# Substitutions in a minibinder against a Flammeovirga DUF6933 protein

The target is a DUF6933 domain-containing protein from Flammeovirga.

Target sequence: MDNEKKSFYSKYLKQRLTQIITSKMIFSCTQKVIEKTKKHYKTEKEKAEVGANNWYVNLLSIGRKKGLLFVHSETLYMTFIEDATIKTIKNLQFIFINQLREDLMNADFDPSSVDAYLSSSPSLQISKTNSRRVLGVMNEINYYFPMYFEPESSRIELLKTLNGILYTYPGAENKKEYRYPVKEMEKLLSSIK

Starting binder sequence: SEVERQKAEFEAEWRRLKAKLAALEADGNADGHDIKVTKQEIEREEYLIGIAERSLAKRAARQ

A model of the two together, with the target as the first chain:
Amino acid sequence: MDNEKKSFYSKYLKQRLTQIITSKMIFSCTQKVIEKTKKHYKTEKEKAEVGANNWYVNLLSIGRKKGLLFVHSETLYMTFIEDATIKTIKNLQFIFINQLREDLMNADFDPSSVDAYLSSSPSLQISKTNSRRVLGVMNEINYYFPMYFEPESSRIELLKTLNGILYTYPGAENKKEYRYPVKEMEKLLSSIK
Amino acid sequence: SEVERQKAEFEAEWRRLKAKLAALEADGNADGHDIKVTKQEIEREEYLIGIAERSLAKRAARQ
Repeated sequence: MDNEKKSFYSKYLKQRLTQIITSKMIFSCTQKVIEKTKKHYKTEKEKAEVGANNWYVNLLSIGRKKGLLFVHSETLYMTFIEDATIKTIKNLQFIFINQLREDLMNADFDPSSVDAYLSSSPSLQISKTNSRRVLGVMNEINYYFPMYFEPESSRIELLKTLNGILYTYPGAENKKEYRYPVKEMEKLLSSIK
Repeated sequence: SEVERQKAEFEAEWRRLKAKLAALEADGNADGHDIKVTKQEIEREEYLIGIAERSLAKRAARQ
């Protein structure tokens, strides 16, 4: 009896630890971003599949500065960090999580769902990009960013504008469907609760 | 300007999509999914044109 209880409890704890360890934040970075991250992080050899914890990362031109553009690999929800300094790269996951939390809270997503999502990713993995769909979205945003940035008066308005653009998503029977990144992100966050 | 070029690009695609929608709606056998998607593509281009117009208006106000 005591040995069975200890074995069950130990197995339960191992399952919980495995879930925590396997809940990685993945940054699928373009080569130009990898040139910055490789000084501080290992780059995984294998490309990661798109998924709830996989964000694509590209350089973003903001006037004379280089920032970081983040696009969620499934929802296409986007955010950005304005200045890709050495401090930013060294603390990439922490700075991203804090920026994304603030942005989602300011976009009126449910605070408990936001916190649940962001607390499920205790470690960081750097990988190469794999999805042409997500790369295409990142390239489009980067190309048009000065047009988007200039008319908006605030970060909140800018992100509302950018996350309100229709994109194609996989649909039933291989038919493409147009949806909004903000709505897809809402669905993702709701599914976590 | 680059924003004017970008706006012209969106407007050209918008015109193409409007013509495509008209053809689909005139076709008695058109797939309803194709009509829905084409309407969404038009909505997308109109959204992008609106952003370009706001950008150009903001630039004009600064001169």

Every structure and outcome here is computed, and none has been measured in an experiment.

## 1. Lysine 58 to isoleucine

Lys58, in the binder's second helix, rests against Pro151 in a target loop. Can a purely hydrophobic side chain do the same job? The substitution is predicted to weaken binding sharply, and the variant cannot be reliably placed on the target. The loop also carries Glu150 and Glu152, so lysine's positive charge may matter more than its one contact suggests.

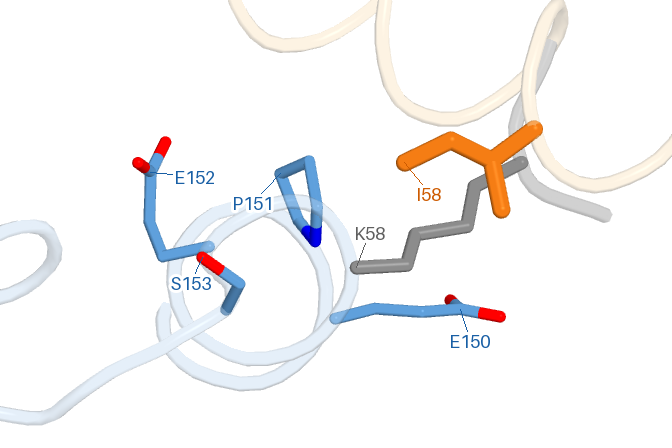
Lysine 58 to isoleucine, overlaid on the earlier pose near target Glu150, Pro151 and Glu152, with the old side chain gray, the new one orange and target residues blue. The close-ups each come from a single predicted structure, whose polar contacts are dashed; some don't hold up in repeat predictions, and the text doesn't count them.

## 2. Arginine 44 to phenylalanine

Binder Arg44, midway along the second helix, forms a salt bridge with target Glu140, lies against Ile165 and Leu166, and hydrogen-bonds to the Leu166 backbone. What happens with an aromatic ring here? Predicted affinity falls steeply, and no dependable binding arrangement emerges. Phenylalanine could in principle cover the hydrophobic residues, but it can make neither polar interaction, which probably explains the loss.

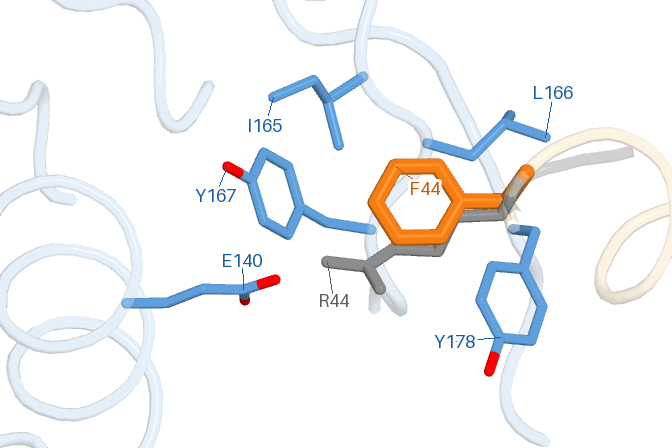
Arginine 44 to phenylalanine, overlaid on the earlier pose beside target Glu140, Ile165 and Leu166.

## 3. Serine 55 to methionine

Ser55, on the binder's second helix, only grazes target Met147, Glu150 and Pro151. Would a longer side chain make more of this spot? The calculation disfavors it. Methionine does reach Glu150, but a greasy group has little to offer a carboxylate and may crowd it. The starting design remains the current lead.

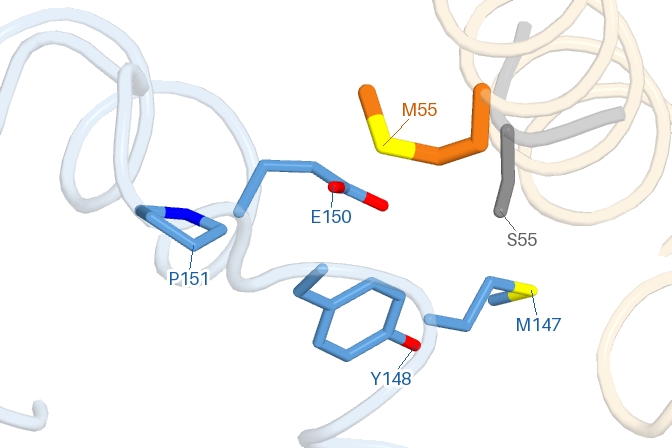
Serine 55 to methionine, with target Met147, Tyr148, Glu150 and Pro151.

## 4. Arginine 44 to lysine

Binder Arg44 pairs with target Glu140 and touches Ile165 and Leu166. Can another basic residue stand in? Predicted affinity is about the same, and the current lead keeps its arginine. Lysine preserves the salt bridge and both interactions with Leu166, giving up only the Ile165 contact. This suggests that the essentials are reach, positive charge and a hydrogen-bond donor.

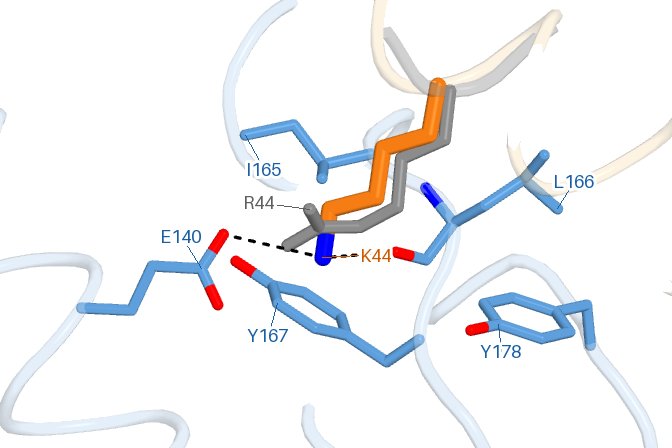
Arginine 44 to lysine, with target Glu140, Ile165 and Leu166.

## 5. Tyrosine 47 to lysine

Tyr47, in the binder's second helix, hydrogen-bonds to the backbone of target Thr161 and lies across Thr161, Gly164 and Ile165. How does a flexible, charged side chain fare in its place? It is predicted to diminish binding greatly. Lysine retains none of those interactions and makes a hydrogen bond to the Gly164 backbone instead. Its charge may be poorly accommodated here, with no acidic partner and with target Lys160 nearby.

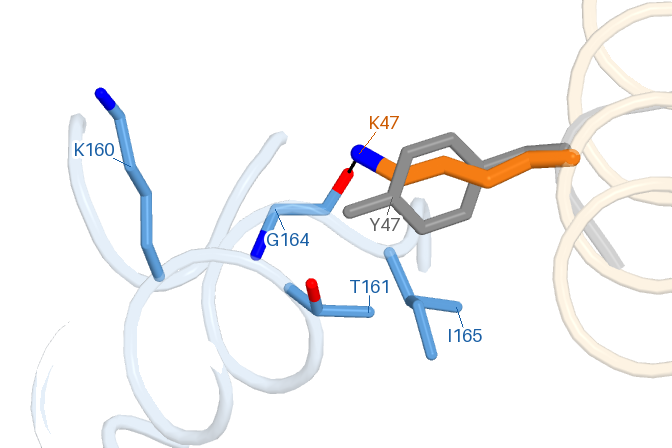
Tyrosine 47 to lysine, with target Lys160, Thr161, Gly164 and Ile165.

## 6. Arginine 44 to isoleucine

Besides pairing with target Glu140, binder Arg44 leans on Ile165 and Leu166. Could an aliphatic residue hold on through those two alone? The calculation strongly disfavors the variant and cannot settle on how it docks. Isoleucine is short, branched and uncharged, so it presumably leaves Glu140 and the Leu166 backbone without their partner.

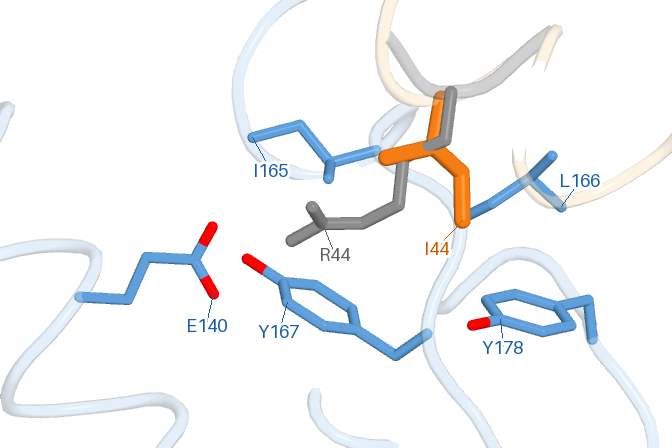
Arginine 44 to isoleucine, overlaid on the earlier pose near target Glu140, Ile165 and Leu166.

## 7. Arginine 44 to methionine

Methionine is long and unbranched, like the stem of the binder arginine that stretches to target Glu140 and Leu166. Is a similar shape enough? Predicted affinity drops a long way, and the variant's position on the target is uncertain. Set beside lysine, which is similar in size, methionine points to the charged tip as the likely requirement.

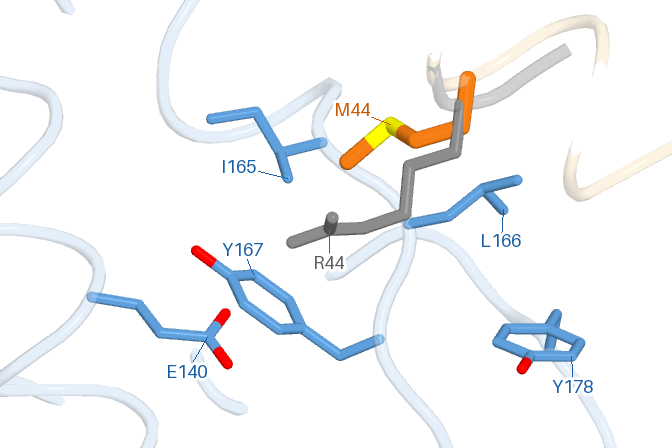
Arginine 44 to methionine, with target Glu140, Ile165 and Leu166.

## 8. Lysine 58 to serine

Binder Lys58 touches target Pro151, between two glutamates. Would a small polar residue suit this loop? A large fall in affinity is predicted, with no trustworthy model of the complex. Serine and isoleucine differ in polarity, yet both lack lysine's length and charge, and those may be what this acidic loop needs.

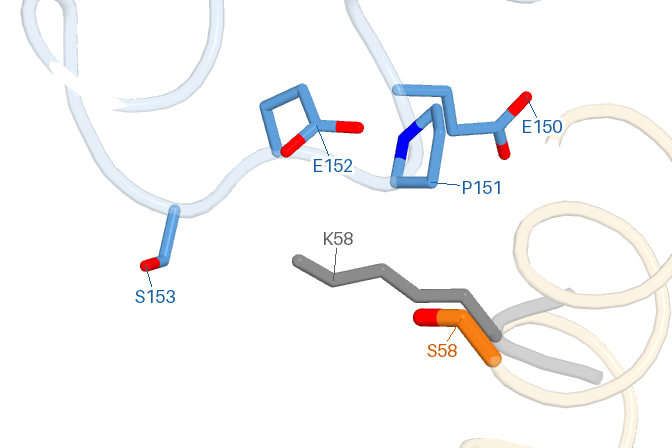
Lysine 58 to serine, overlaid on the earlier pose beside target Glu150, Pro151, Glu152 and Ser153.

## 9. Serine 55 to proline

Binder Ser55 sits just within reach of target Met147, Glu150 and Pro151. What does a compact, rigid ring do here? It is predicted to weaken binding. Proline brushes Met147 and Glu150, while binder Arg59, one turn along, loses its salt bridge to Glu150. Proline lacks the backbone NH that a helix relies on, so a local distortion may be responsible. Like methionine, it also removes serine's hydroxyl.

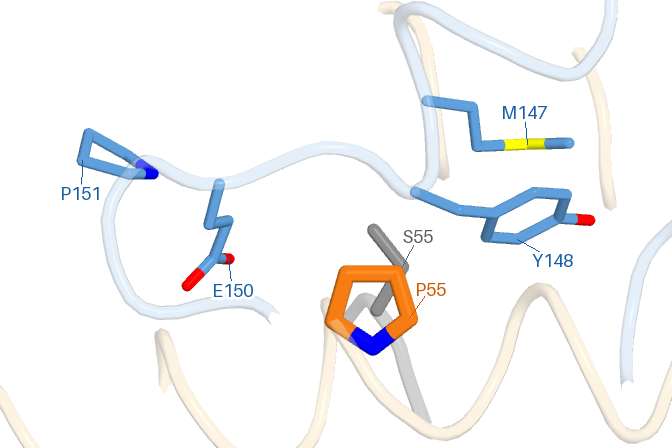
Serine 55 to proline, with target Met147, Glu150 and Pro151.

## 10. Arginine 44 to asparagine

Binder Arg44 donates a hydrogen bond to the backbone of target Leu166 as well as pairing with Glu140. Can a neutral donor take over? This substitution is heavily disfavored by the calculation, which finds no convincing fit to the target. Asparagine cannot form the salt bridge and is probably too short to reach the backbone, so polarity alone appears insufficient.

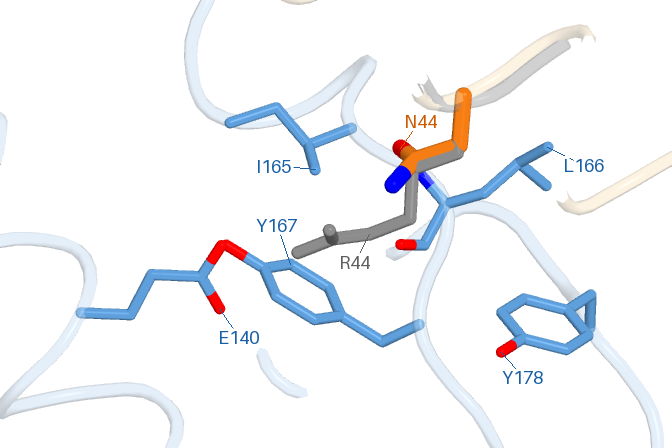
Arginine 44 to asparagine, overlaid on the earlier pose near target Glu140, Ile165 and Leu166.

## 11. Glutamate 41 to tryptophan

Glu41, on the binder's second helix, lies against Tyr178 in a target strand and hydrogen-bonds to it. Would a large ring make a better neighbor for that tyrosine? Predicted affinity falls sharply. Tryptophan still touches Tyr178, but the hydrogen bond is gone. Binder Gln40 also loses its bond to the Tyr178 backbone, and binder Glu43 loses its hold on target Leu166 and Tyr180. The added bulk seems to push this stretch of helix out of place.

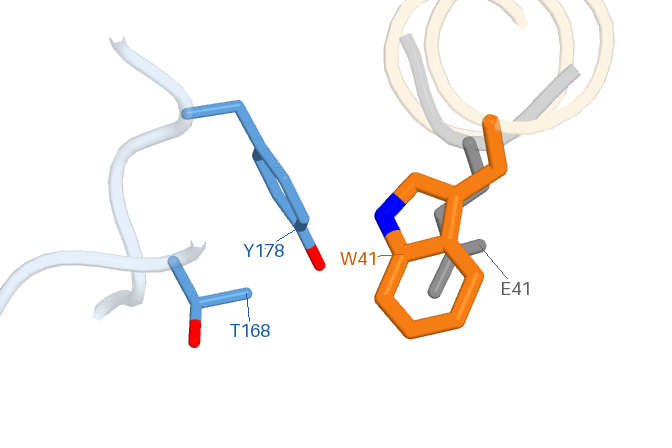
Glutamate 41 to tryptophan, with target Thr168 and Tyr178.

## 12. Glutamate 41 to valine

Binder Glu41 offers target Tyr178 both surface contact and a hydrogen bond. What about a small hydrophobic residue? Valine is predicted to diminish binding, though less than tryptophan. It stays in contact with Tyr178 and the neighboring interactions survive, leaving the missing hydrogen bond as the likeliest cost. Valine's modest helix propensity may contribute.

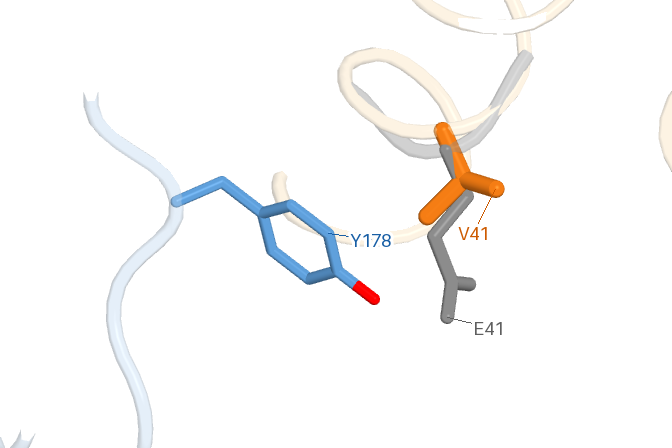
Glutamate 41 to valine, beside target Tyr178.

## 13. Glutamate 41 to leucine

Leucine suits helices and is closer in size to the binder glutamate that bonds to target Tyr178. Does that make it a workable replacement? The calculation favors glutamate. Leucine meets Tyr178 without a hydrogen bond, while binder Gln40 no longer nestles against that tyrosine and binder Glu43 parts from target Leu166 and Tyr180. Hydrophobic contact apparently cannot make up for the carboxylate.

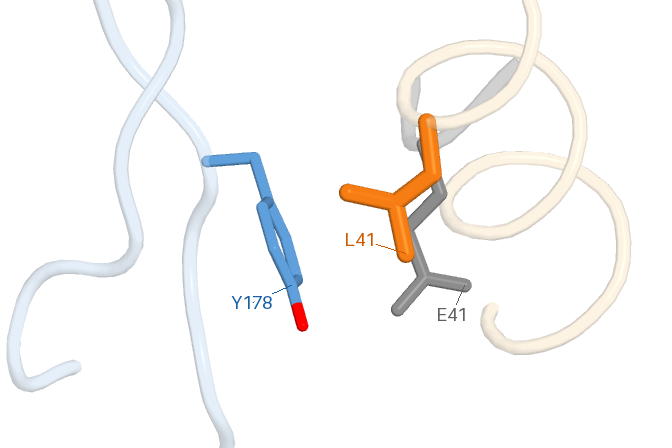
Glutamate 41 to leucine, beside target Tyr178.

## 14. Tyrosine 47 to glutamine

Binder Tyr47 covers target Thr161, Gly164 and Ile165 and bonds to the Thr161 backbone. How does a neutral amide compare? It is predicted to strengthen binding, and this variant becomes the current lead. Glutamine gives up the ring's contacts and hydrogen-bonds to the backbone of both Gly164 and Leu166, while binder Arg44 loses touch with Ile165.

An amide can both donate and accept hydrogen bonds, which plausibly suits this exposed backbone. Lysine shed the same ring contacts, but it brought a charge and did not bond to Leu166. The difference therefore seems to lie in what replaces the ring.

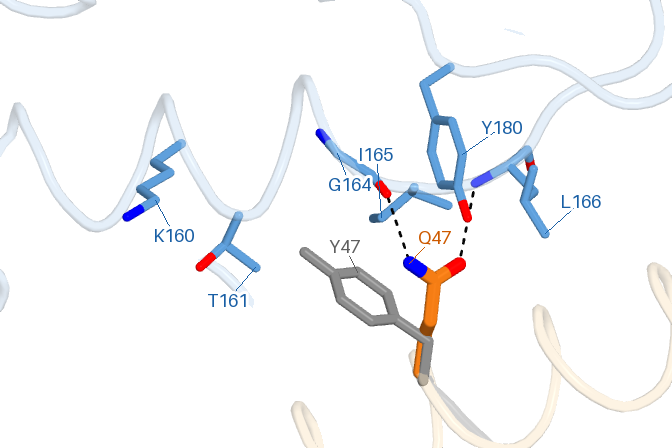
Tyrosine 47 to glutamine, with target Thr161, Gly164, Ile165 and Leu166.

## 15. Glutamate 9 to glutamine

In the current lead, which carries Gln47, Glu9 of the binder's first helix makes only glancing contact with target Tyr144. Does its charge matter? Predicted affinity is essentially unchanged, so the substitution is not carried forward. Glutamine has no lasting contact with the target, although binder Ser55 now settles against target Glu150. Position 9 appears peripheral in this design.

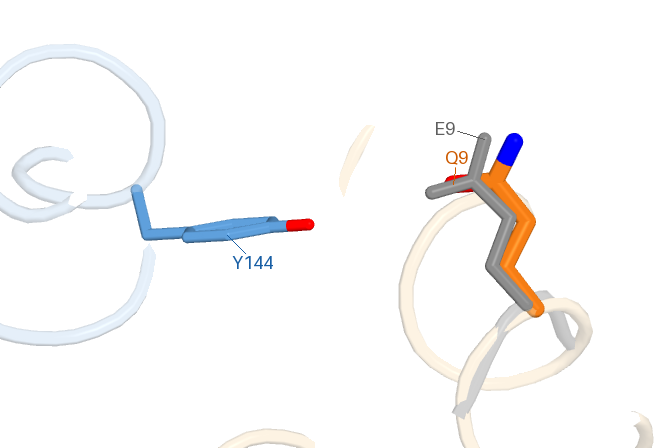
Glutamate 9 to glutamine, near target Tyr144.

## 16. Glutamate 41 to phenylalanine

In the current lead, binder Glu41 forms a salt bridge with target Lys176 in addition to touching and hydrogen-bonding to Tyr178. Can a phenyl ring compete with that? It is predicted to weaken binding severely. Phenylalanine keeps contact with Tyr178 but loses both polar links, and binder Arg44 regains contact with target Ile165. Every replacement tried here drops the hydrogen bond, and the two aromatic ones cost most, suggesting an extra penalty for bulk.

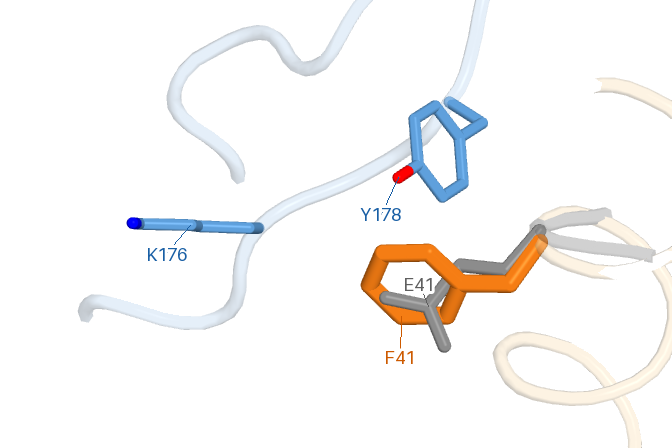
Glutamate 41 to phenylalanine, with target Lys176 and Tyr178.

## 17. Glutamine 6 to phenylalanine

Gln6, in the binder's first helix, rests against Tyr143 and Tyr144 on a target helix. What does a phenyl ring do here? The substitution is predicted to boost binding, and this variant takes over as the current lead. Phenylalanine touches both tyrosines and also Met147, a largely nonpolar patch that probably suits a ring better than an amide. Unlike at position 41, the old side chain has no hydrogen bond with the target to lose.

Other contacts shift too. Binder Glu2 trades a hydrogen bond to target Tyr143 for contact with Pro146, and binder Glu9 gains a hydrogen bond to Tyr144. On the binder's second helix, Leu48 reaches target Ile165 and Ala52 leaves Met147.

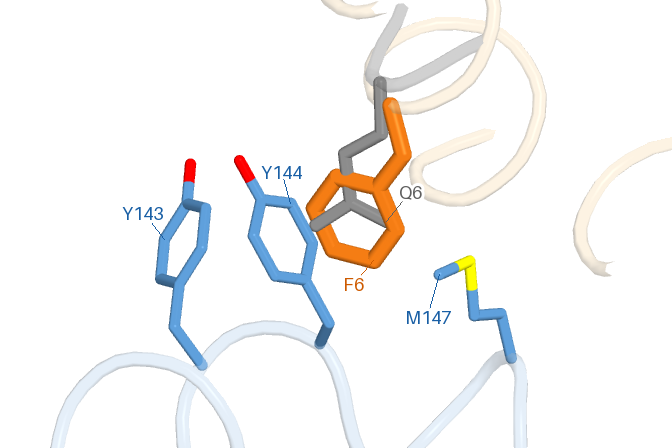
Glutamine 6 to phenylalanine, with target Tyr143, Tyr144 and Met147.

## 18. Histidine 33 to aspartate

His33, near the start of the binder's second helix, lies against target Lys175 and hydrogen-bonds to the Lys176 backbone. What does a negative charge do beside two lysines? Predicted affinity stays about level, and histidine is retained. Aspartate forms a salt bridge with Lys175 in place of both earlier interactions, apparently an even exchange.

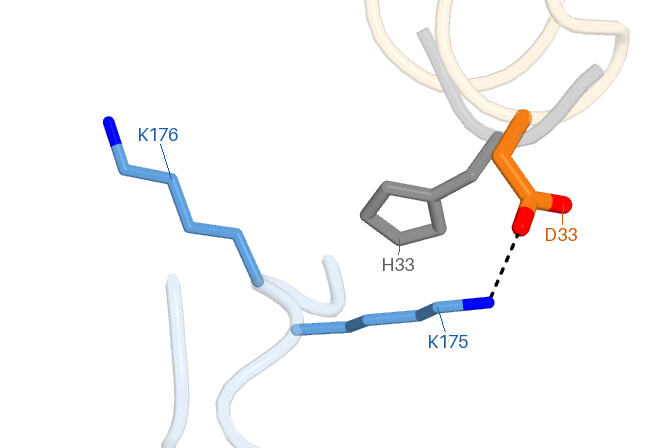
Histidine 33 to aspartate, with target Lys175 and Lys176.

## The final design

The best design overall carries two substitutions, tyrosine 47 to glutamine and glutamine 6 to phenylalanine. Its predicted binding is much stronger than that of the starting design, and its interface is modelled with confidence.

Final binder sequence: SEVERFKAEFEAEWRRLKAKLAALEADGNADGHDIKVTKQEIEREEQLIGIAERSLAKRAARQ

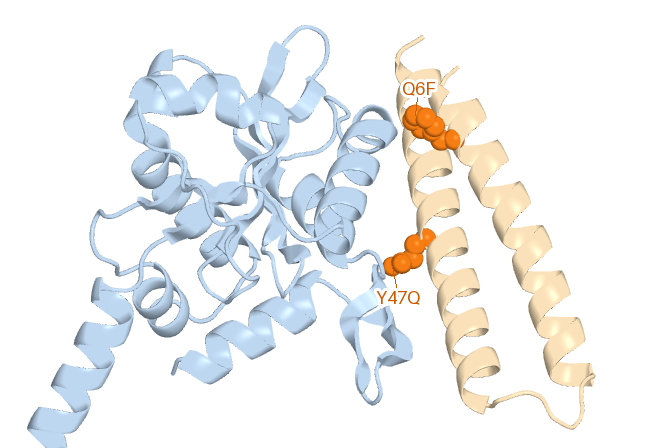
The final complex, with the target pale blue, the binder pale orange and the side chains that differ from the start as orange spheres.

## What this target wants from a binder

At the center of the interface, the predictions favor polar side chains matched to particular partners. Binder position 44 needs a long, positively charged residue, arginine or lysine, to reach target Glu140 and the Leu166 backbone. Position 47 does best with glutamine, bonded to the backbone of target Gly164 and Leu166. Position 41 favors glutamate, with its hydrogen bond to target Tyr178.

Hydrophobic bulk is favored at binder position 6, where phenylalanine meets target Tyr143, Tyr144 and Met147. Binder Val3, Phe10 and Ile51 also gather around Met147, though they are untested.

Along the target's acidic loop, the calculation favors keeping binder Ser55 and Lys58. In the final model, Ser55 hydrogen-bonds to target Glu150, and Lys58 lies against Glu150 and Glu152 while bonding to Ser153. Binder Arg59 and Arg62, also untested, add salt bridges to that loop. Positions 9 and 33 each tolerate the one alternative tried.

The predictions argue against removing the positive charge at 44 or 58, placing lysine at 47, or putting methionine or proline at 55. They also disfavor hydrophobic residues at 41, above all aromatic ones.